# A minibinder against a Streptomyces aldolase

The target is the bifunctional 4-hydroxy-2-oxoglutarate aldolase/2-dehydro-3-deoxy-phosphogluconate aldolase from Streptomyces.

Target sequence: MTASVVSVLSGARILPVLTVPSVATAGPLADALTAGGARCAEVTFRTPDAEQVVKAMAAHGGLAVGAGAVLTSEQVERAVVAGARFVVSPGYDAEVVATCRELDVPVVPGVATATEVMRVLRAGLDTVKLFPAEPLGGMGMLKALAAPFPRARFLPT

Starting binder: GLRGFDAVQEVKRIIRNFFEVIFANPEKYGLDPSEFPKGSNPFDANATFRYITDGPPFSPEEIKEIDRFADDVIEEARRLRRRR

Backbone model:
């Protein structure tokens, strides 16, 4: 059974989504976020050192740290070994989802169409995000896309 | 508490707390608040905040209100540091 992202993020009000170019700032950033009241953070895999940032922030212990912009099963594996407690991907990829399931880590795929929502739900997942949100119409599109899927949770962007 | 209004105020409070901690000693965290881009991410232009609620999703107007509030907090910090 894949753990739900809702459980991992329980009680959080804000999820900072961060691209952190310098590993050296990861600890201080975790301190600032925790002191400010954040309980989670998503670190994007857009830089070469994203794995090391996840490791440093997860070792802080005050945050549920996730990996964002994850594109491949290899990135999932590296993120989970580094301590990521959830994975966010820009789209639905069956190998990414299968790897997350095997590693018992929740995944939030990006969706842009009802077909993609249906595929995510069929895979046994319950949470998606609209991506890319603003070009697709933002909250208006999110509400329209969510309407036929009362059992799907849409993370707002 | 009350849905919508209370949730928006709670998110704003958390945002204010983040920036107050950072702005009090930005060098301690390796940050310069004068470099923060408009759009609420204190760390770079390519990241965002996701606003999470246990109840109904935030409306587009609520999201814009929260984003504007974050911009205002950052700009106030920039103004205060320029006076120093």
């Amino acid at each position: 059974m894949t753990a739900s992202v809702v459980s991992v993020l329980s009680g959080a009000r804000i999820l900072p989504v961060l691209t952190v170019p310098s590993v050296a700032t990861a600890g201080p950033l975790a301190d600032a976020l925790t002191a400010g009241g954040a309980r989670c953070a998503e670190v994007t895999f857009r830089t070469p050192d994203a794995e090391q940032v996840v490791k440093a922030m997860a070792a802080h212990g005050g945050l549920a740290v996730g990996a964002g912009a994850v594109l491949t099963s290899e990135q999932v594996e590296r993120a989970v070994v580094a301590g990521a407690r959830f994975v966010v991907s820009p789209g639905y990829d069956a190998e990414v989802v299968a790897t997350c399931r095997e590693l018992d880590v929740p995944v939030v795929p990006g969706v842009a169409t009802a077909t993609e929502v249906m595929r995510v739900l069929r895979a046994g997942l319950d949470t998606v995000k609209l991506f890319p949100a603003e070009p697709l119409g933002g909250m208006g599109m999110l509400k329209a896309l969510a309407a036929p899927f009362p059992r799907a949770r849409f993370l707002p962007t | 508490g009350l849905r919508g209004f209370d949730a928006v105020q709670e998110v704003k409070r958390i945002i204010r707390n983040f920036f107050e901690v950072i702005f009090a000693n930005p060098e301690k965290y390796g940050l310069d608040p004068s470099e923060f881009p408009k759009g609420s991410n204190p760390f770079d232009a390519n990241a965002t905040f996701r606003y999470i609620t246990d109840g109904p999703p935030f409306s587009p107007e609520e999201i814009k209100e929260i984003d504007r509030f974050a911009d205002d907090v950052i700009e106030e910090a920039r103004r205060l540091r320029r006076r120093r």

All structures and binding effects here are computed rather than measured, and they could be mistaken.

## The strand and the contact with Arg13

After F49L/R50Q, the binder is predicted to lose affinity relative to the starting design, which remains the current lead. Both edits lie on the binder's strand, which pairs with a target strand. Phe49 rests on target Ile14 and Pro16, while Arg50 hydrogen-bonds to target Leu15, backbone to backbone, and forms a salt bridge with target Glu42. The mutant cannot be placed reliably, so the cost could come from the lost ring, the lost charge or both.

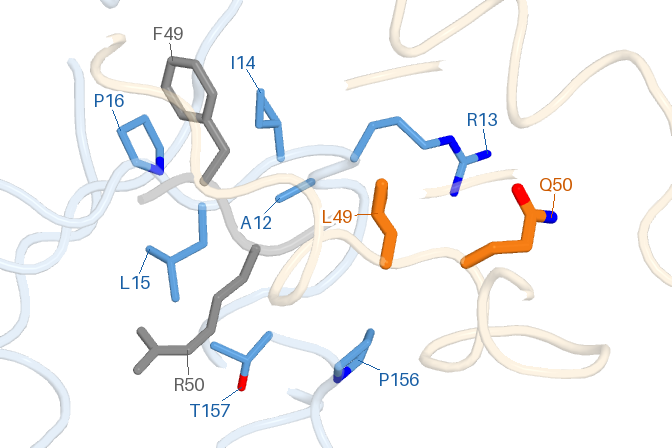
F49L/R50Q overlaid on the earlier pose near target Ile14, Leu15 and Pro16, with old side chains gray, new ones orange and target residues blue. Only one of the repeated predictions is pictured each time, with dashes for its possible hydrogen bonds; the description keeps to bonds found in a majority of the models.

The E10K/I63V mutant also comes out with lower predicted affinity than the current lead. Glu10, on the binder's first helix, makes a salt bridge with target Arg13, and Ile63, on the third, touches target Met139. No dependable pose emerges. A lysine facing an arginine would plausibly turn attraction into repulsion, though the shorter valine may contribute.

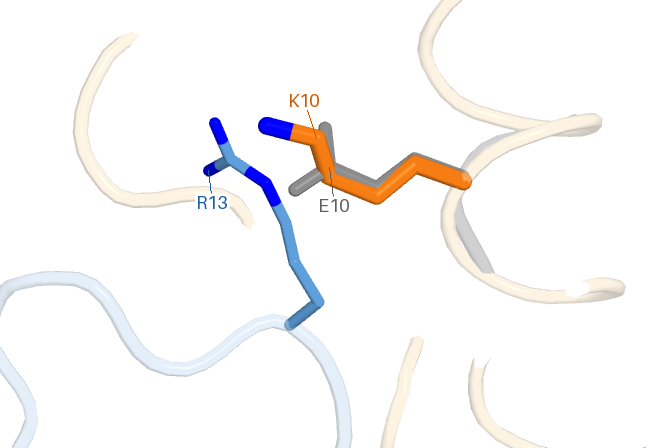
E10K overlaid on the earlier pose beside target Arg13.

## The loops and helices around the strand

Y29M/N41E is expected to leave the binder about as potent as the current lead, and is not kept. Both are loop positions. Tyr29 covers target Pro28 and Ala32, whereas methionine reaches only Ala32; position 41 has no lasting contact either way. The binder shifts, gaining some contacts and losing others, which may even out.

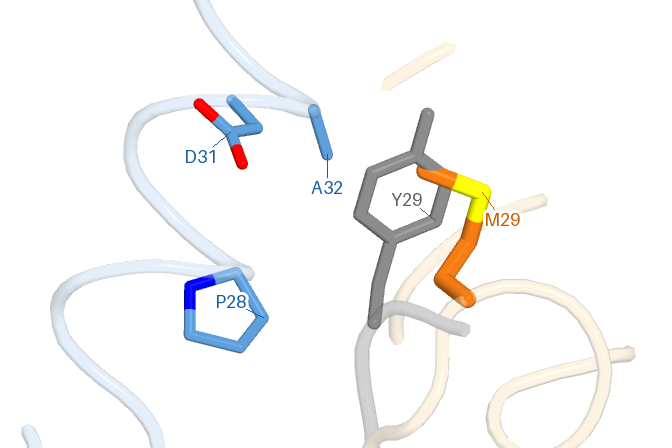
Y29M with target Pro28, Asp31 and Ala32.

With E10Y/V21L, the modelled affinity falls below that of the current lead. Tyrosine cannot replace Glu10's salt bridge to target Arg13. Val21, further along the same helix, sits against target Ala32 and Ala35, where leucine's different branching might fit less well. With the mutant's placement uncertain, neither explanation can be singled out.

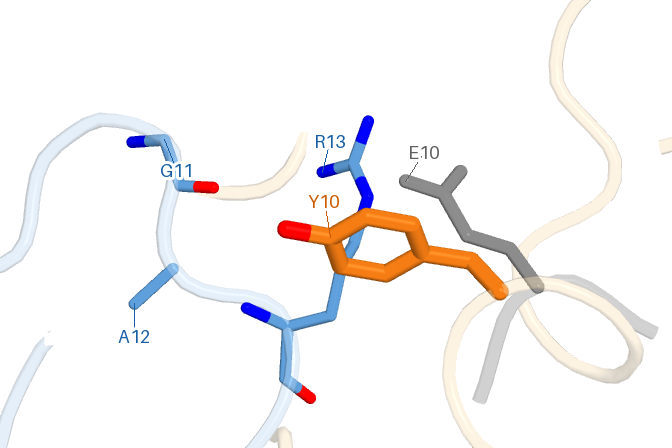
E10Y overlaid on the earlier pose near target Gly11, Ala12 and Arg13.

For F43L/P60A, the affinity prediction is flat, and the current lead stays. Phe43, in the binder's second helix, lies on target Leu18 and Leu29, but leucine only grazes target Arg46. In the third helix, alanine gives up Pro60's contact with target Met139. The pose adjusts and the first helix finds new contacts, so both original interactions appear dispensable.

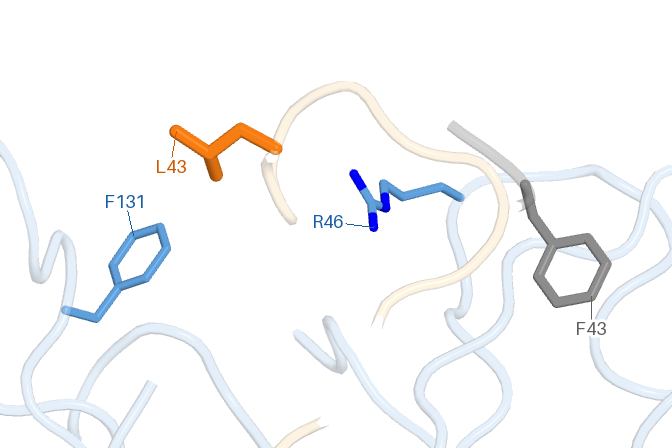
F43L near target Arg46 and Phe131, with the old binder overlaid on the new pose.

## The face of the first helix

E10T/I15L is predicted to make the binder less potent than the current lead. Threonine is short and neutral, so it cannot form the salt bridge to target Arg13. Binder Ile15 meets target Ile14, and leucine keeps its hydrophobicity but changes its shape. The pose is unresolved, and the lost charge pair is a likely but unproven cause.

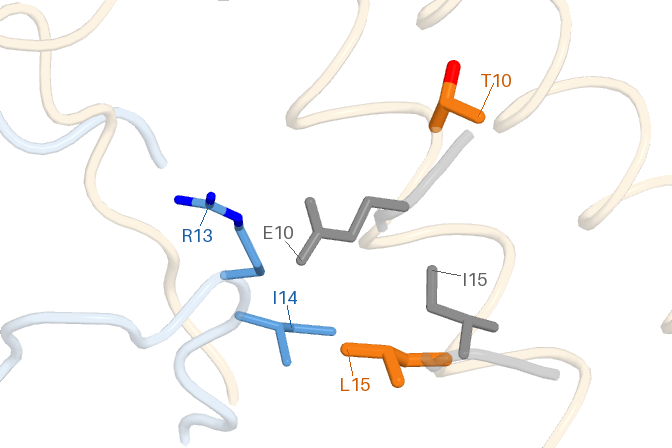
E10T/I15L overlaid on the earlier pose beside target Arg13 and Ile14.

After F18H/F49M, the binder shows a computed loss in affinity against the current lead. Phe18 projects from the first helix onto target Leu33, and Phe49 from the strand onto target Ile14 and Pro16. A polar ring and a flexible chain may cover these greasy surfaces less well, although there is no trustworthy pose to check.

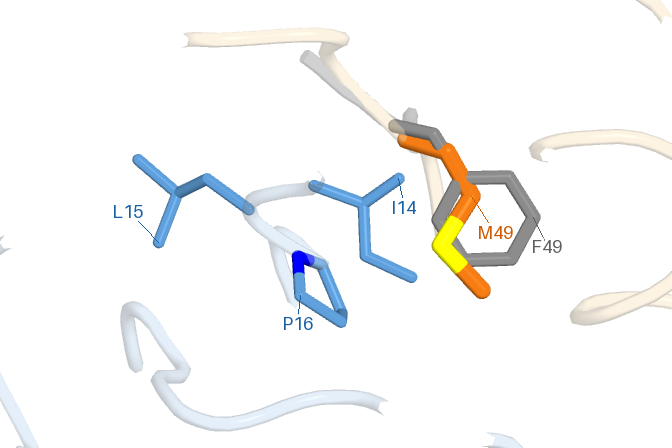
F49M with target Ile14, Leu15 and Pro16.

The prediction for V11L/F18D is a large drop in affinity from the current lead. Binder Val11 only brushes target Arg13, while aspartate at 18 would bring a charge up against target Leu33. Stripping water from a carboxylate with no partner is costly, so I suspect F18D, but the mutant has no reliable pose and the edits are not separated.

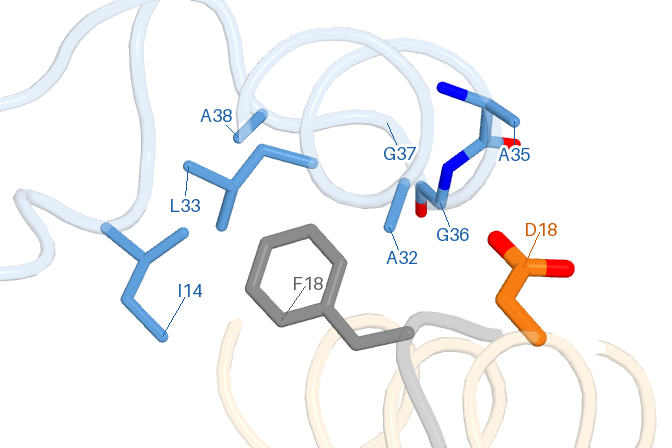
F18D overlaid on the earlier pose near target Ala32, Leu33, Gly36 and Ala38.

I14S/F18Q is expected to weaken binding relative to the current lead. Binder Ile14 lies against target Arg13 and Gly37, one helical turn from Phe18 and its contact with target Leu33. The model cannot settle on a placement, perhaps because two polar side chains now interrupt the helix's hydrophobic face.

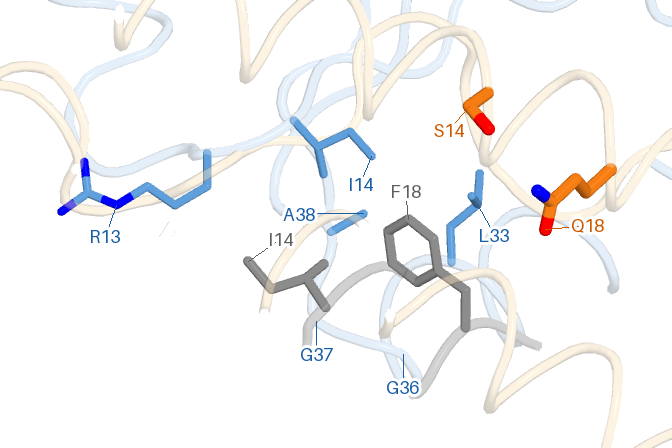
I14S/F18Q overlaid on the earlier pose near target Arg13, Leu33 and Gly37.

With E10G/S59V, predicted affinity is lower than the current lead's, and the pose is uncertain. Binder Ser59 is a loop residue with no persistent target contact. Glycine at 10 removes the salt bridge to target Arg13 and may loosen the helix. Lysine, tyrosine, threonine and glycine all lack the negative charge, which suggests that it matters, though each comes with a second edit.

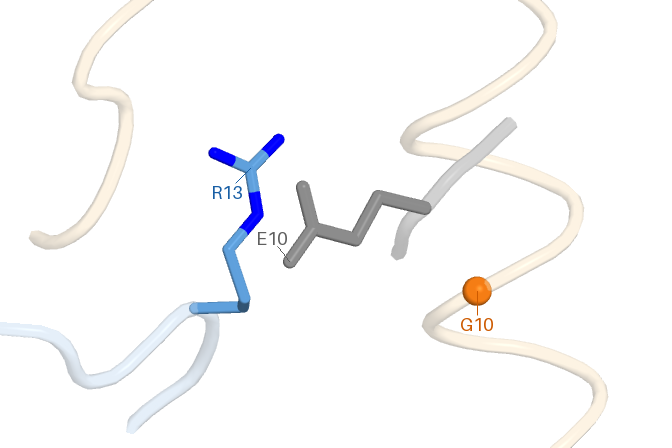
E10G beside target Arg13.

The N17S mutant registers about the same computed affinity as the current lead and is set aside. Asn17, on the first helix, leans on target Gly36; serine instead hydrogen-bonds to the backbone of target Ala32. As the binder shifts, its Ile14 and Ile22 gain packing while Val21, Tyr29 and Arg50 lose some, apparently an even trade.

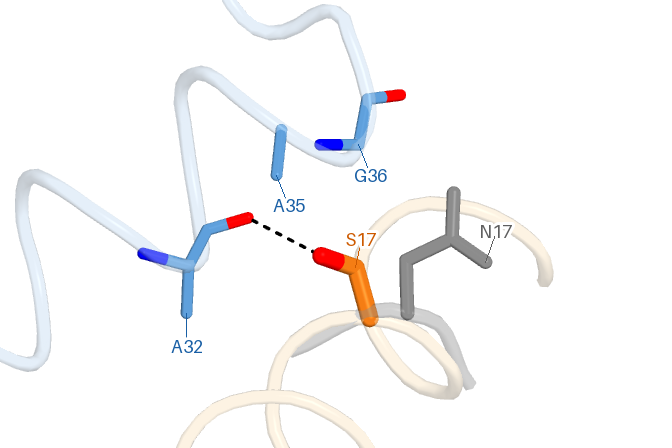
N17S near target Ala32, Ala35 and Gly36, with the old binder overlaid on the new pose.

## The strand and its following loop

F49I/I63W is predicted to leave the binder less potent than the current lead. Isoleucine replaces the ring lying on target Ile14 and Pro16, and a bulky tryptophan replaces the contact with target Met139. No firm pose results. Leucine, methionine and isoleucine at 49 all appear in losing pairs, hinting that this surface prefers a broad aromatic face.

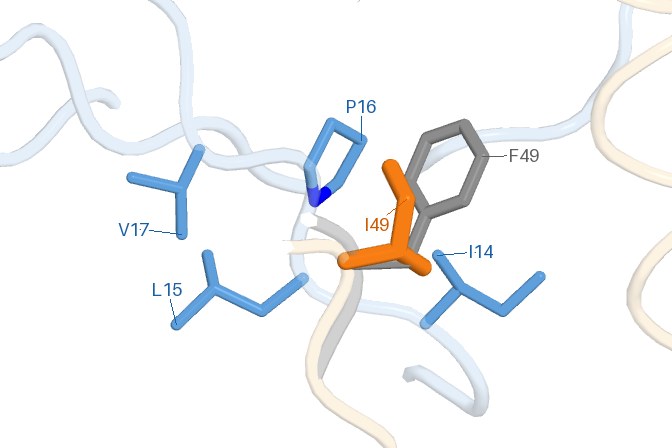
F49I with target Ile14, Leu15, Pro16 and Val17.

After D54N alone, the modelled affinity drops below the current lead's. Asp54, in the loop beyond the binder's strand, makes only glancing contact with target Arg13, and the mutant cannot be placed with confidence. So light a contact does not explain the loss. Since asparagine keeps the size but removes the charge, attraction to the nearby arginine is one possibility.

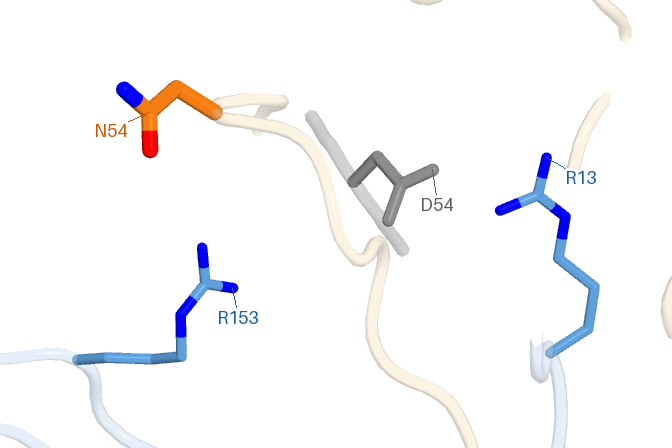
D54N overlaid on the earlier pose near target Arg13 and Arg153.

## Packing along the target's helix and strand

For N17R/V21I, predicted affinity goes up, and this mutant becomes the current lead. The partners are unchanged: binder residue 17 lies on target Gly36, and residue 21 on target Ala32 and Ala35. Such small target residues leave a shallow surface, which arginine's long stem and isoleucine's extra carbon may cover more fully. The contacts do not show which edit is responsible.

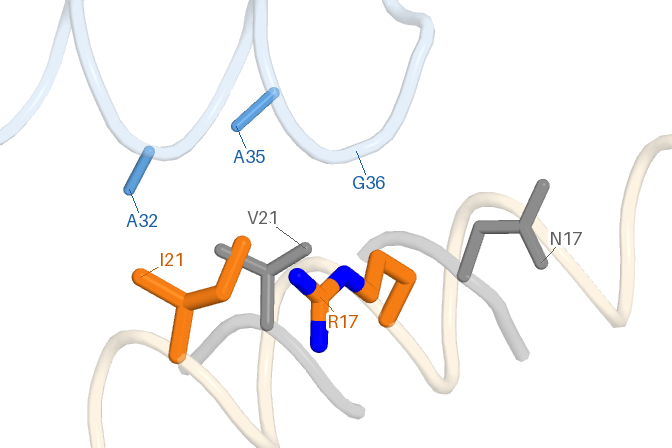
N17R/V21I with target Ala32, Ala35 and Gly36.

Adding N46L/R50K is expected to make the binder more potent than the current lead, and both edits are carried forward. Asn46, just before the binder's strand, only skims target Val17, Thr19 and Arg46. Leucine packs against target Leu29, and its backbone hydrogen-bonds to that of target Thr19, in effect extending the strand pairing.

Lys50 keeps the backbone bond to target Leu15 and the packing on target Val17. It gives up Arg50's other contacts, including the salt bridge to target Glu42 and a hydrogen bond to target Pro156, but also escapes a close approach to the like-charged target Lys129. Binder Ile52 now reaches target Pro156. Either edit could supply the gain, but the salt bridge seems expendable in this setting.

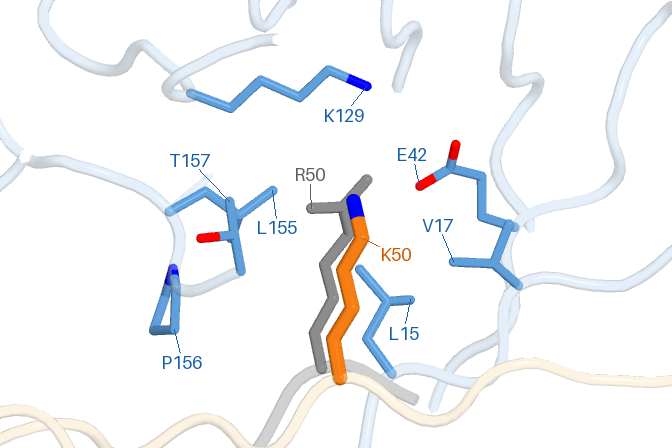
R50K with target Leu15, Val17, Glu42, Lys129 and Pro156.

After F18I, the binder shows a predicted gain in affinity over the current lead and takes its place. By now Phe18 touches target Leu29, Ala32 and Leu33. Isoleucine keeps Leu33 and picks up target Gly36, which binder Ile14 releases, while binder Ile22 settles onto target Ala32. This single edit shows that the prediction does not require a ring here. Unlike histidine, aspartate and glutamine, isoleucine is wholly nonpolar, and its compact shape may let the helices nest better.

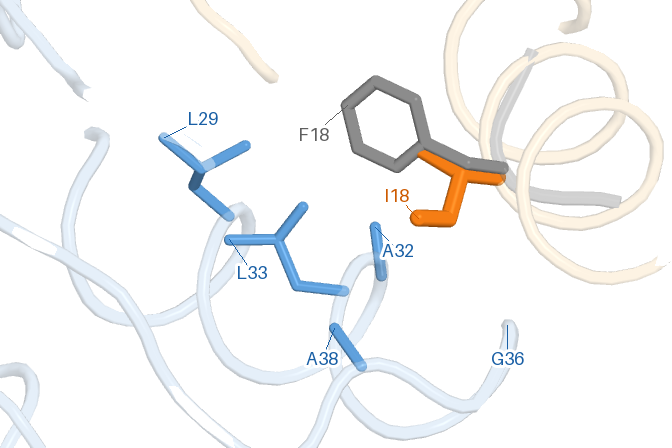
F18I with target Leu29, Ala32, Leu33 and Gly36.

The A47L/A77L mutant is computed to be level in affinity with the current lead, so it is not adopted. On the binder's strand, Ala47 lightly touches target Val17 and Leu18, while leucine packs on target Pro16 and Leu18. Position 77, in the third helix, makes no regular contact before or after. The added packing may be offset elsewhere: binder Ile18 and Ile22 each lose a contact, and Lys50 comes close to target Lys129.

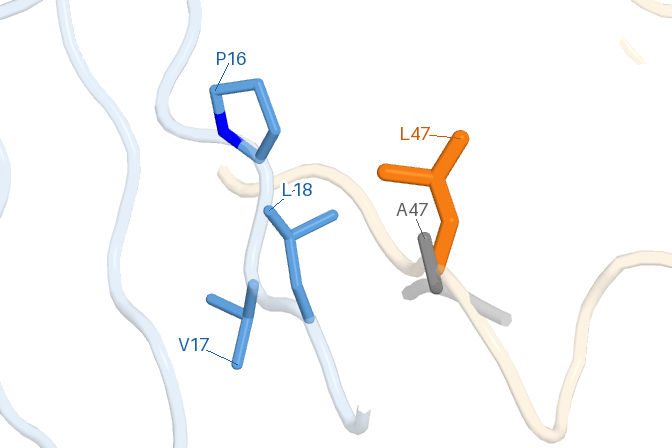
A47L with target Pro16, Val17 and Leu18.

## What the target asks of a binder

The best design carries N17R/F18I/V21I/N46L/R50K. It has a confidently modelled interface and is predicted to bind far better than the starting design.

Final binder: GLRGFDAVQEVKRIIRRIFEIIFANPEKYGLDPSEFPKGSNPFDALATFKYITDGPPFSPEEIKEIDRFADDVIEEARRLRRRR

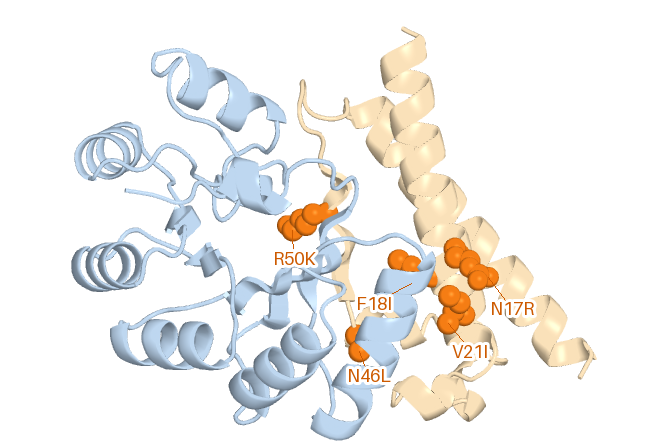
The final complex, with the target pale blue, the binder pale orange and side chains that differ from the start as orange spheres.

The predictions favor a binder that pairs a strand with the target's and lays a helix beside it. Binder residues 46, 48, 50 and 52 bond through their backbones to target Thr19, Val17, Leu15 and Arg13, respectively. Along that stretch, the favored side chains are leucine at 46, phenylalanine at 49 over target Ile14 and Pro16, and lysine at 50, with Tyr51 and Ile52 adding hydrophobic packing.

On the helix, the predictions favor nonpolar side chains, here isoleucines at 14, 15, 18, 21 and 22, against target Ile14 and the stretch from Ala32 to Gly37. Arginine suits the edge at 17. Near target Arg13, acidic side chains are preferred at binder positions 10 and 54.

The changes to avoid are removing those acids, putting polar or charged groups at 14 or 18, and replacing the ring at 49, although among these only D54N is tested alone. The tested edits at binder positions 29, 43, 47 and 60 leave predicted affinity about the same, and an extra contact does not by itself make a better design.